Interviewer: An exposed phenylalanine sits on a helix of our target, a bacterial DUF6876 domain-containing protein, and the binder facing it is a nanobody.

The target sequence is: MLTESGLRQFTGTTQWFRHLSGYLYTDGVQYVAEQGGAYWLLDKILFITRAKARLQEFGVWKLSVREDHTAQLVCEDGNYHKLYDEKIDWTDFPLKKIELWFENGVLILPSEH

The starting nanobody is: QVQLQESGGGLVQAGGSLRLSCAASGYTFSESINGWYRQAPGKEREFVAAIFRNGSTVYADSVKGRFTISRDNAKNTVYLQMNSLKPEDTAVYYCAAWFYRGTSSTQYWGQGTQVTVSS

The predicted pose of the binder on its target:
């Protein structure tokens, strides 16, 4: 079960996984994907990043889930400027929000930085 | 076993159009993410487009507005419509499919089809 406390155990990374996009993600991000049913989120983030050069240096990805199961997927630069914004029509992602960072070809949890 | 076969490549003049097809056997595309990559001689393989399980799409900036990825689940076929072709689009185009089963994924690649755009 994906929980906020479970996320905190990922304070560094010991393992990387290759995504179809050619980018990497960490064991912490795999925990989110597996326990949150969120491989779709990894796919969205990493293929969008592969497609758009302005996102490839650094991106802060935020998913916010509403009570009606709609969600908003946003990517910001390190200065809170919005680079990407998409409404997700339905998700059962178990947390109200999650933040993932894309940095140097790797998707990570902020706690793993 | 899954096999992917690209077709529709060829020689075309700049400004022209081609439609690539990628037919699958052994699996249905409705449970997969599908994509197109390309590789020009002496260059690294480059992402072109992807279509997600829910039908939404993403494109590399270099092809957005000119290329369209689509999928016909009844025919187990993914398409890449390429319009307004430029000499820099010359490459071998590869289709790909990815399937997730729990914590694992399986990926499949086609053998490629050559697209040559003459000026």
């Amino acid at each position: 079960m994906l929980t906020e406390s479970g996320l905190r155990q990922f304070t560094g990374t010991t393992q990387w996984f290759r995504h179809l996009s050619g980018y990497l993600y960490t064991d912490g991000v795999q925990y989110v994907a597996e326990q949150g049913g969120a491989y779709w989120l990894l796919d969205k983030i990493l293929f969008i990043t592969r497609a758009k050069a302005r996102l490839q240096e650094f991106g802060v990805w935020k998913l916010s889930v509403r009570e009606d199961h709609t969600a908003q997927l946003v990517c910001e630069d390190g200065n809170y400027h919005k680079l990407y914004d998409e409404k997700i029509d339905w998700t059962d992602f178990p947390l109200k929000k999650i933040e993932l960072w894309f940095e140097n070809g790797v998707l990570i949890l902020p706690s793993e930085h | 076993q899954v096999q992917l076969q690209e077709s529709g490549g060829g020689l075309v003049q700049a400004g022209g159009s081609l439609r690539l097809s990628c037919a699958a056997s052994g699996y249905t595309f409705s449970e997969s993410i599908n994509g197109w990559y390309r590789q020009a001689p002496g260059k690294e393989r480059e992402f072109v487009a992807a279509i997600f399980r829910n039908g939404s799409t993403v494109y590399a900036d270099s092809v957005k507005g000119r290329f369209t990825i689509s999928r016909d689940n009844a025919k187990n076929t993914v398409y890449l419509q390429m319009n307004s072709l430029k000499p820099e689009d010359t490459a071998v185009y590869y289709c790909a499919a990815w399937f997730y089963r729990g914590t694992s994924s399986t990926q499949y690649w086609g053998q490629g089809t050559q697209v040559t755009v003459s000026s």

How do they meet?

Designer: All the structures and outcomes here are computed, and none is measured. Numbering runs sequentially along each chain, without an antibody scheme. That phenylalanine, target Phe47, lies against the binder's Ala50, Phe52, Val58 and its own framework Phe47. One helical turn away, target Asp43 meets all three CDR loops, while target Leu20 offers a hydrophobic patch on a nearby loop.

Interviewer: Round one is p.Ile33Leu + p.Val58Leu + p.Gly102Ile + p.Thr103Asn. In the binder, Ile33 touches target Asp43, Val58 target Phe47 and Ile48, and Thr103 target Glu34. Gly102 has no regular partner.

Designer: It scores far below the start, with no reliable placement on the target. The altered shapes may fit poorly, but no single mutation can be blamed.

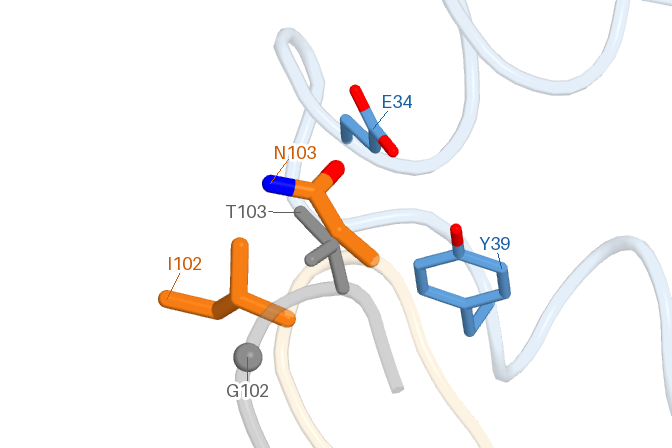
Mutations p.Thr103Asn + p.Gly102Ile are overlaid on the earlier pose, old side chains gray and new orange, with target Glu34 and Tyr39 blue. These views use one predicted model apiece and draw its polar contacts as dashes; some don't hold up in repeat predictions, and the text doesn't count them.

Interviewer: Round two is p.Trp98Phe, in CDR3, where the tryptophan rests against target Leu20.

Designer: It scores about level and is not kept. Phe98 touches target His19 and Leu20, so a smaller ring apparently suffices.

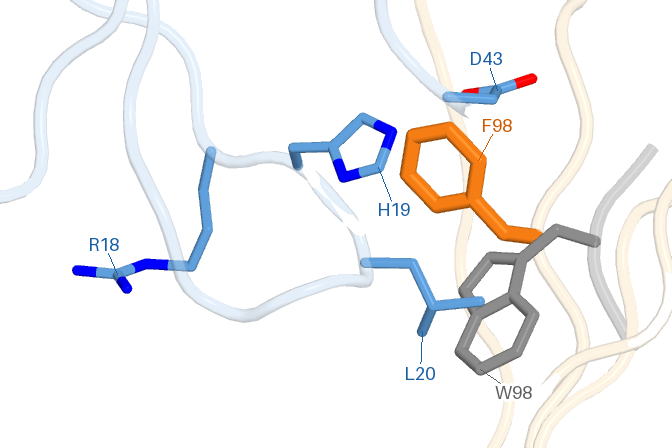
Mutation p.Trp98Phe is shown with target His19 and Leu20.

Interviewer: Round three, p.Ile33Arg, replaces the CDR1 isoleucine lying against target Asp43.

Designer: Again about level, so the start remains the current lead. Arg33 forms a salt bridge with target Asp43, and CDR3 gains contacts. Stripping water from the charges may cancel the benefit.

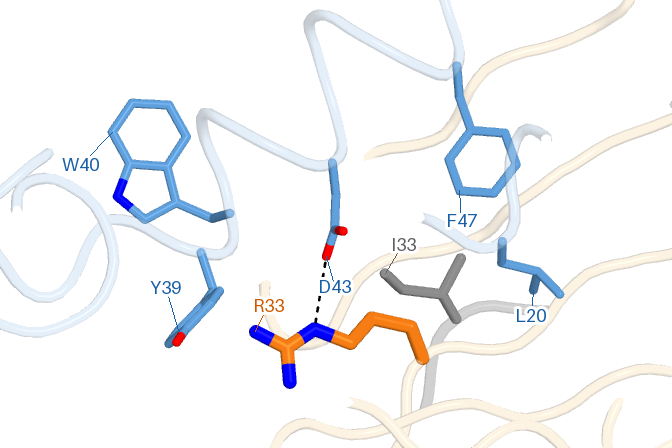
Mutation p.Ile33Arg is shown with target Asp43 and Phe47.

Interviewer: Round four is p.Phe52Tyr + p.Tyr59Phe + p.Trp98Val + p.Tyr100Phe. Phe52 covers target Asp43, Lys44 and Phe47, Tyr59 grazes target Ala51, and Trp98 meets target Leu20. Tyr100 touches target Tyr39 and hydrogen-bonds to target Asp43.

Designer: This scores far below the start, and its pose is uncertain. Phe100 lacks the hydrogen-bonding hydroxyl and Val98 is much smaller, but these possible causes cannot be separated.

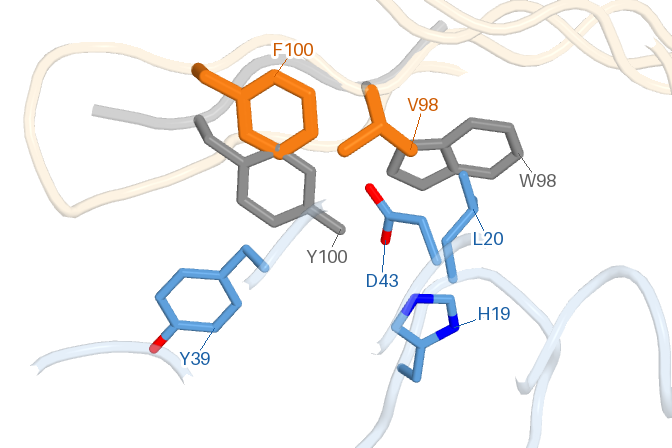
Mutations p.Tyr100Phe + p.Trp98Val are overlaid on the earlier pose near target Leu20, Tyr39 and Asp43.

Interviewer: Round five is p.Asn54Asp, at a CDR2 position without a lasting contact.

Designer: It scores above the start and becomes the current lead. Asp54 makes a salt bridge with target Lys44. That pairing probably outweighs the like charge of nearby target Glu86 and the contacts lost by binder Tyr37 and Ala50.

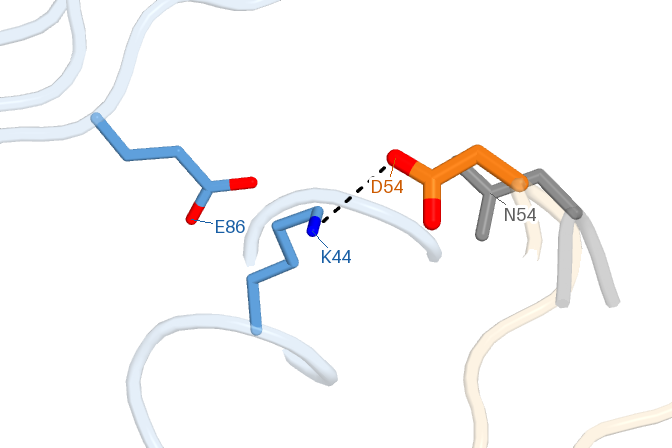
Mutation p.Asn54Asp is shown with target Lys44 and Glu86.

Interviewer: Round six is p.Trp98Arg. The tryptophan now touches target Leu20 and Phe47.

Designer: The variant scores below the current lead. Arg98 pairs with target Asp43 and leans on target Tyr39, which seemingly fails to replace the ring's hydrophobic packing in this design.

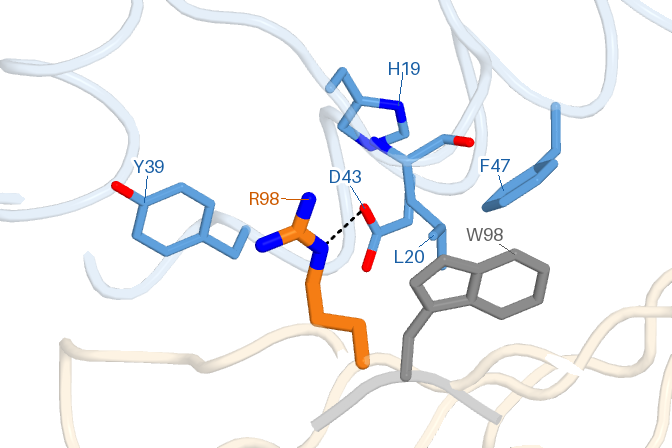
Mutation p.Trp98Arg is shown with target Leu20, Tyr39, Asp43 and Phe47.

Interviewer: Round seven, p.Tyr100Ile, changes the CDR3 tyrosine that touches target Tyr39 and hydrogen-bonds to target Asp43.

Designer: That scores below the current lead too. Ile100 keeps only target Tyr39, and the binder's Asp54 salt bridge disappears. Both polar losses may matter.

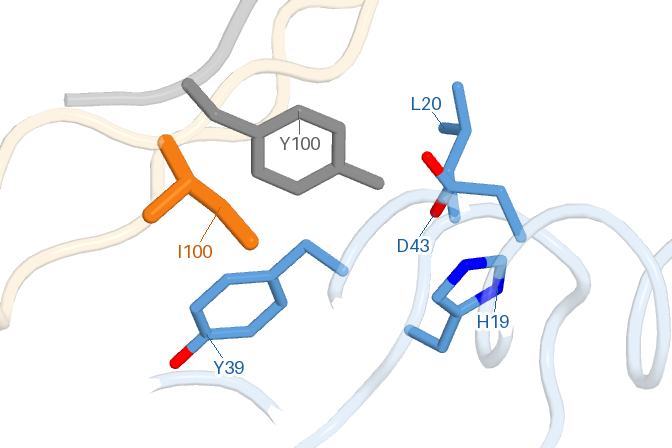
Mutation p.Tyr100Ile is shown with target Tyr39 and Asp43.

Interviewer: Round eight is p.Ser104Gly, at a CDR3 serine with no consistent partner.

Designer: The two score about level, and the serine stays. Glycine finds no partner either, which probably explains it.

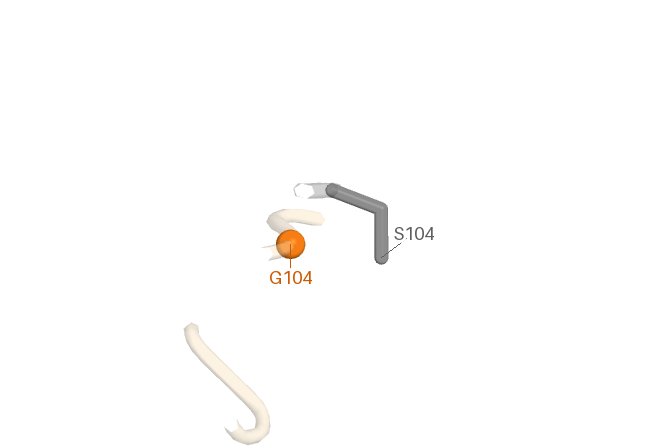
Mutation p.Ser104Gly is shown with no target residue close enough to draw.

Interviewer: Round nine is p.Thr28Asp + p.Trp98Arg. Thr28, in CDR1, makes no stable contact, while Trp98 still meets target Leu20 and Phe47.

Designer: The pair scores below the current lead. Asp28 engages nothing, and Arg98 again reaches target Tyr39 and Asp43, suggesting the same trade as in round six.

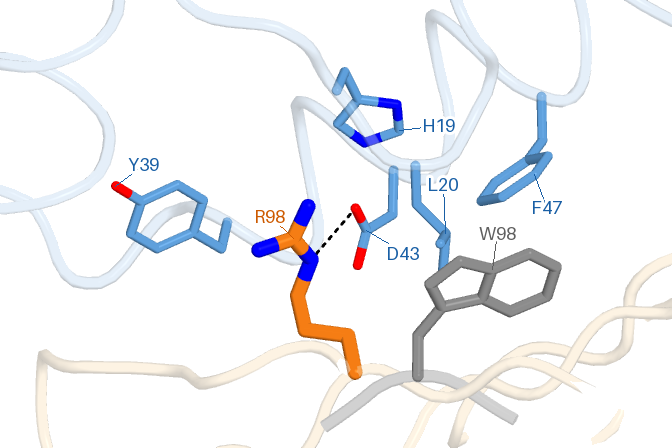
Mutation p.Trp98Arg appears among target Leu20, Tyr39, Asp43 and Phe47.

Interviewer: Round ten is p.Val58Ala, in CDR2, where the valine sits against target Ile48.

Designer: Alanine scores below valine. The binder adopts a different pose, with Ala58 against target Arg50. Valine's branched side chain may help seat CDR2 on the helix.

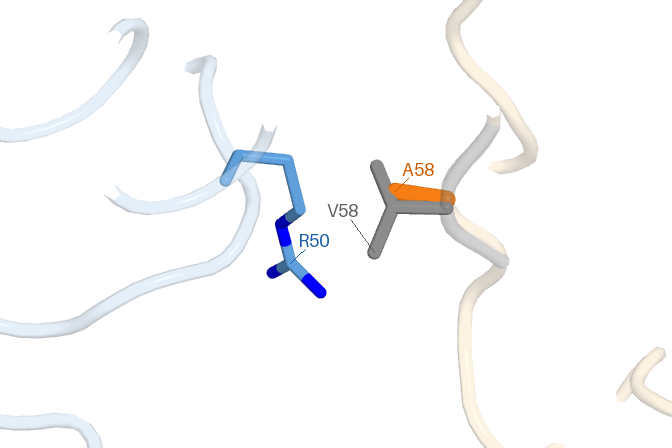
Mutation p.Val58Ala is shown near target Arg50, with the old binder overlaid on the new pose.

Interviewer: Round eleven is p.Ile33Thr + p.Gln107Asn. Ile33 touches target Asp43, and Gln107, in CDR3, touches target Leu20.

Designer: Together they score above the current lead, and both are kept. Thr33 hydrogen-bonds to target Asp43 and touches target Phe47, while Asn107 stays on target Leu20. Binder Tyr37 and Ala50 regain their contacts. Threonine plausibly suits this spot, offering a hydroxyl to the acid and a methyl to the ring, though neither mutation is tested alone.

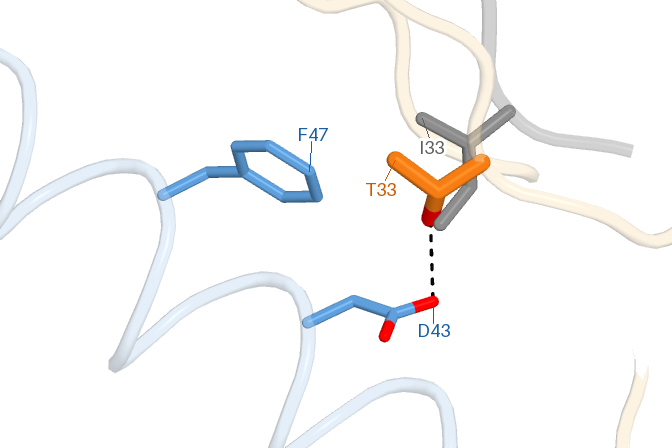
Mutation p.Ile33Thr is shown with target Asp43 and Phe47.

Interviewer: Round twelve, p.Thr33Tyr + p.Asp54Glu, changes that threonine on target Asp43 and Phe47, and the aspartate paired with target Lys44.

Designer: It scores far below the current lead. Tyr33 touches target Asp43 without the hydrogen bond, and Glu54 only brushes target Lys44. Either replacement may be too long to position its polar group.

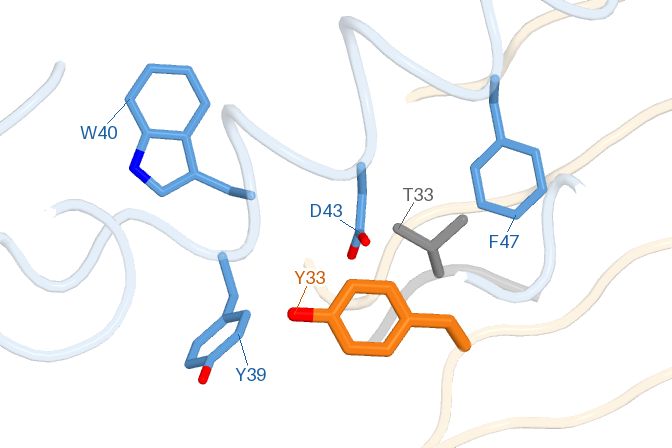
Mutation p.Thr33Tyr is shown with target Trp40, Asp43 and Phe47.

Interviewer: Round thirteen repeats p.Tyr100Ile. The tyrosine still touches target Tyr39 and hydrogen-bonds to target Asp43.

Designer: Once more it scores below the current lead. Ile100 retains target Tyr39, so the missing hydrogen bond is the likely cost.

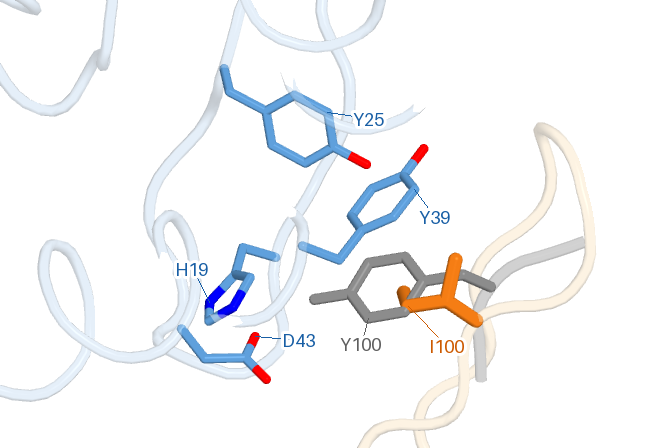
Mutation p.Tyr100Ile appears among target His19, Tyr25, Tyr39 and Asp43.

Interviewer: Round fourteen returns to p.Trp98Arg. The tryptophan now lies against target Arg18, His19, Leu20 and Tyr25.

Designer: Here it scores above the current lead and is carried forward. Arg98 forms its salt bridge with target Asp43, but also touches target His19 and hydrogen-bonds to target Tyr25. Only Thr33 and Asn107 distinguish this from round six, so they presumably let arginine settle differently.

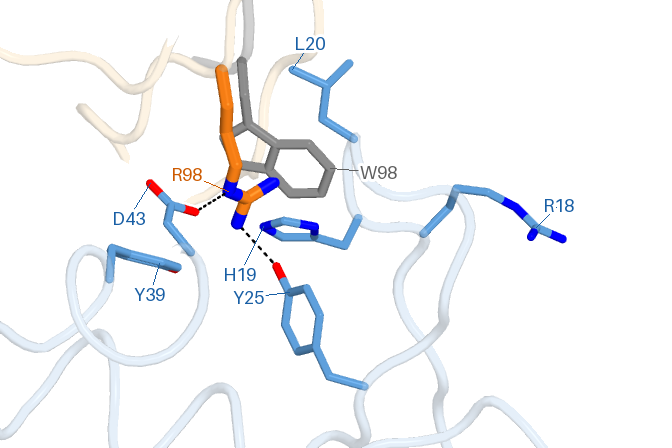
Mutation p.Trp98Arg is shown with target His19, Tyr25 and Asp43.

Interviewer: Round fifteen is p.Thr33Arg + p.Arg53Leu. Thr33 contacts target Asp43 and Phe47, and Arg53, in CDR2, rests on target Trp40.

Designer: The result scores far below the current lead, with no dependable pose. Arg33 was tolerated earlier but might now compete with Arg98 for target Asp43. Losing Arg53 could equally be responsible.

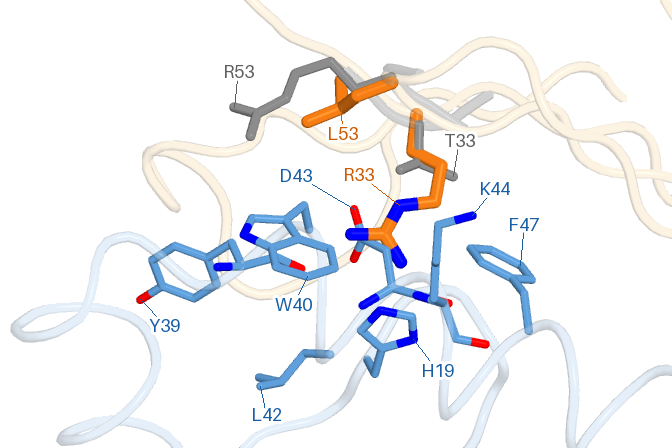
Mutations p.Thr33Arg + p.Arg53Leu are overlaid on the earlier pose near target Trp40, Asp43 and Phe47.

Interviewer: Round sixteen is p.Thr33Ile + p.Phe52Trp + p.Arg53Glu + p.Asn107Trp. Thr33 and Arg53 have those same partners, and Phe52 spans target Asp43, Lys44, Phe47 and Ile48. Asn107 touches target Leu20 and hydrogen-bonds to the backbone of target Arg18.

Designer: This also scores far below the current lead. Ile33 and Trp107 pack without hydrogen bonds, Trp52 loses target Phe47 and Ile48, and Glu53 leaves target Trp40. The binder's Asp54 salt bridge goes too. Several losses probably add up.

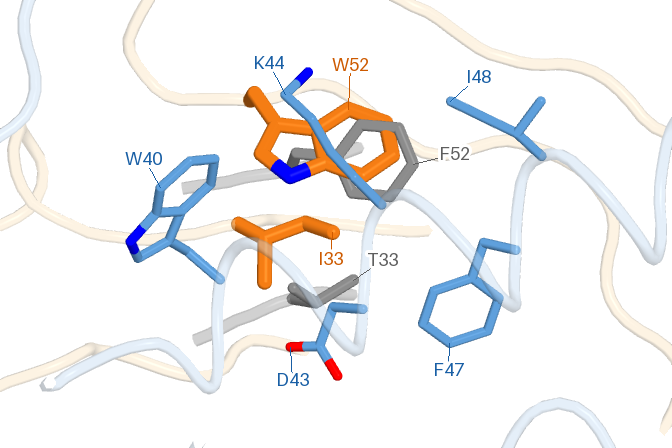
Mutations p.Phe52Trp + p.Thr33Ile are shown with target Asp43, Lys44, Phe47 and Ile48.

Interviewer: Round seventeen is p.Tyr100Ile + p.Ser104Gly + p.Ser105Ala + p.Thr106Arg, all in CDR3. Tyr100 now touches only target Tyr39, Ser105 skims target Tyr25, and the other two lack regular partners.

Designer: The combination scores above the current lead and replaces it. Ile100 and Ala105 both meet target Tyr39, Gly104's backbone hydrogen-bonds to target Glu34, and Arg106 remains unpartnered. Arg98 gains a hydrogen bond to target His19, and Asn107 one to the backbone of target Leu20. Isoleucine may be acceptable now because Tyr100 no longer bonds to target Asp43, which Arg98 holds. No single mutation can take the credit.

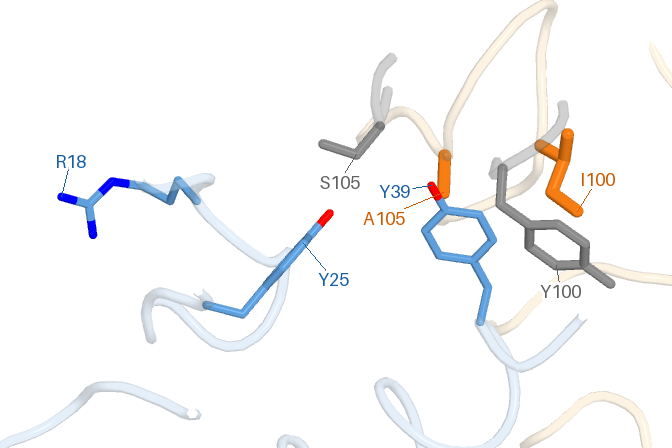
Mutations p.Tyr100Ile + p.Ser105Ala are shown with target Arg18, Tyr25 and Tyr39.

Interviewer: Which design is best overall?

Designer: That one. It scores far above the start, with a confidently predicted interface, and carries p.Ile33Thr + p.Asn54Asp + p.Trp98Arg + p.Tyr100Ile + p.Ser104Gly + p.Ser105Ala + p.Thr106Arg + p.Gln107Asn.

Its sequence is: QVQLQESGGGLVQAGGSLRLSCAASGYTFSESTNGWYRQAPGKEREFVAAIFRDGSTVYADSVKGRFTISRDNAKNTVYLQMNSLKPEDTAVYYCAARFIRGTGARNYWGQGTQVTVSS

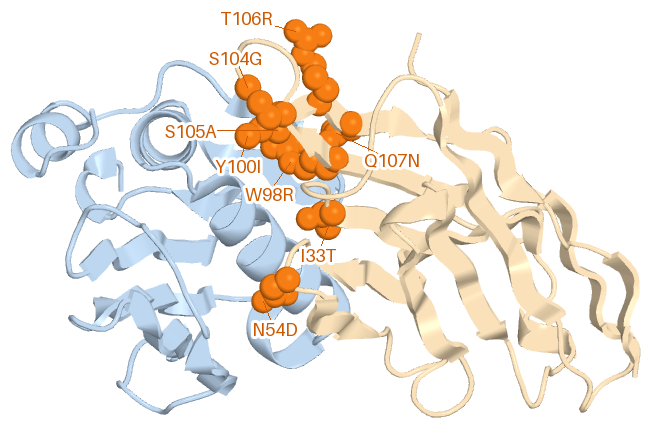
The whole final complex shows the target pale blue, the binder pale orange and the side chains that differ from the start as orange spheres.

Interviewer: What does this target want from a binder?

Designer: The predictions favor a hydrophobic cover for target Phe47 and Ile48, built from binder Phe47, Ala50, Phe52 and Val58. Around it they favor well-placed polar partners: Asp54 for target Lys44, Thr33 and Arg98 for target Asp43, and Tyr37 and Asn107 for the backbone at target Leu20. Arg53 covers target Trp40, and nonpolar Ile100 and Ala105 meet target Tyr39.

They disfavor trimming Val58 to alanine and, less certainly, combinations that enlarge positions 33, 52 or 54 or replace Arg53. Context matters too: Arg98 is favored only alongside Thr33 and Asn107, and Tyr100 is best kept for as long as it hydrogen-bonds to target Asp43.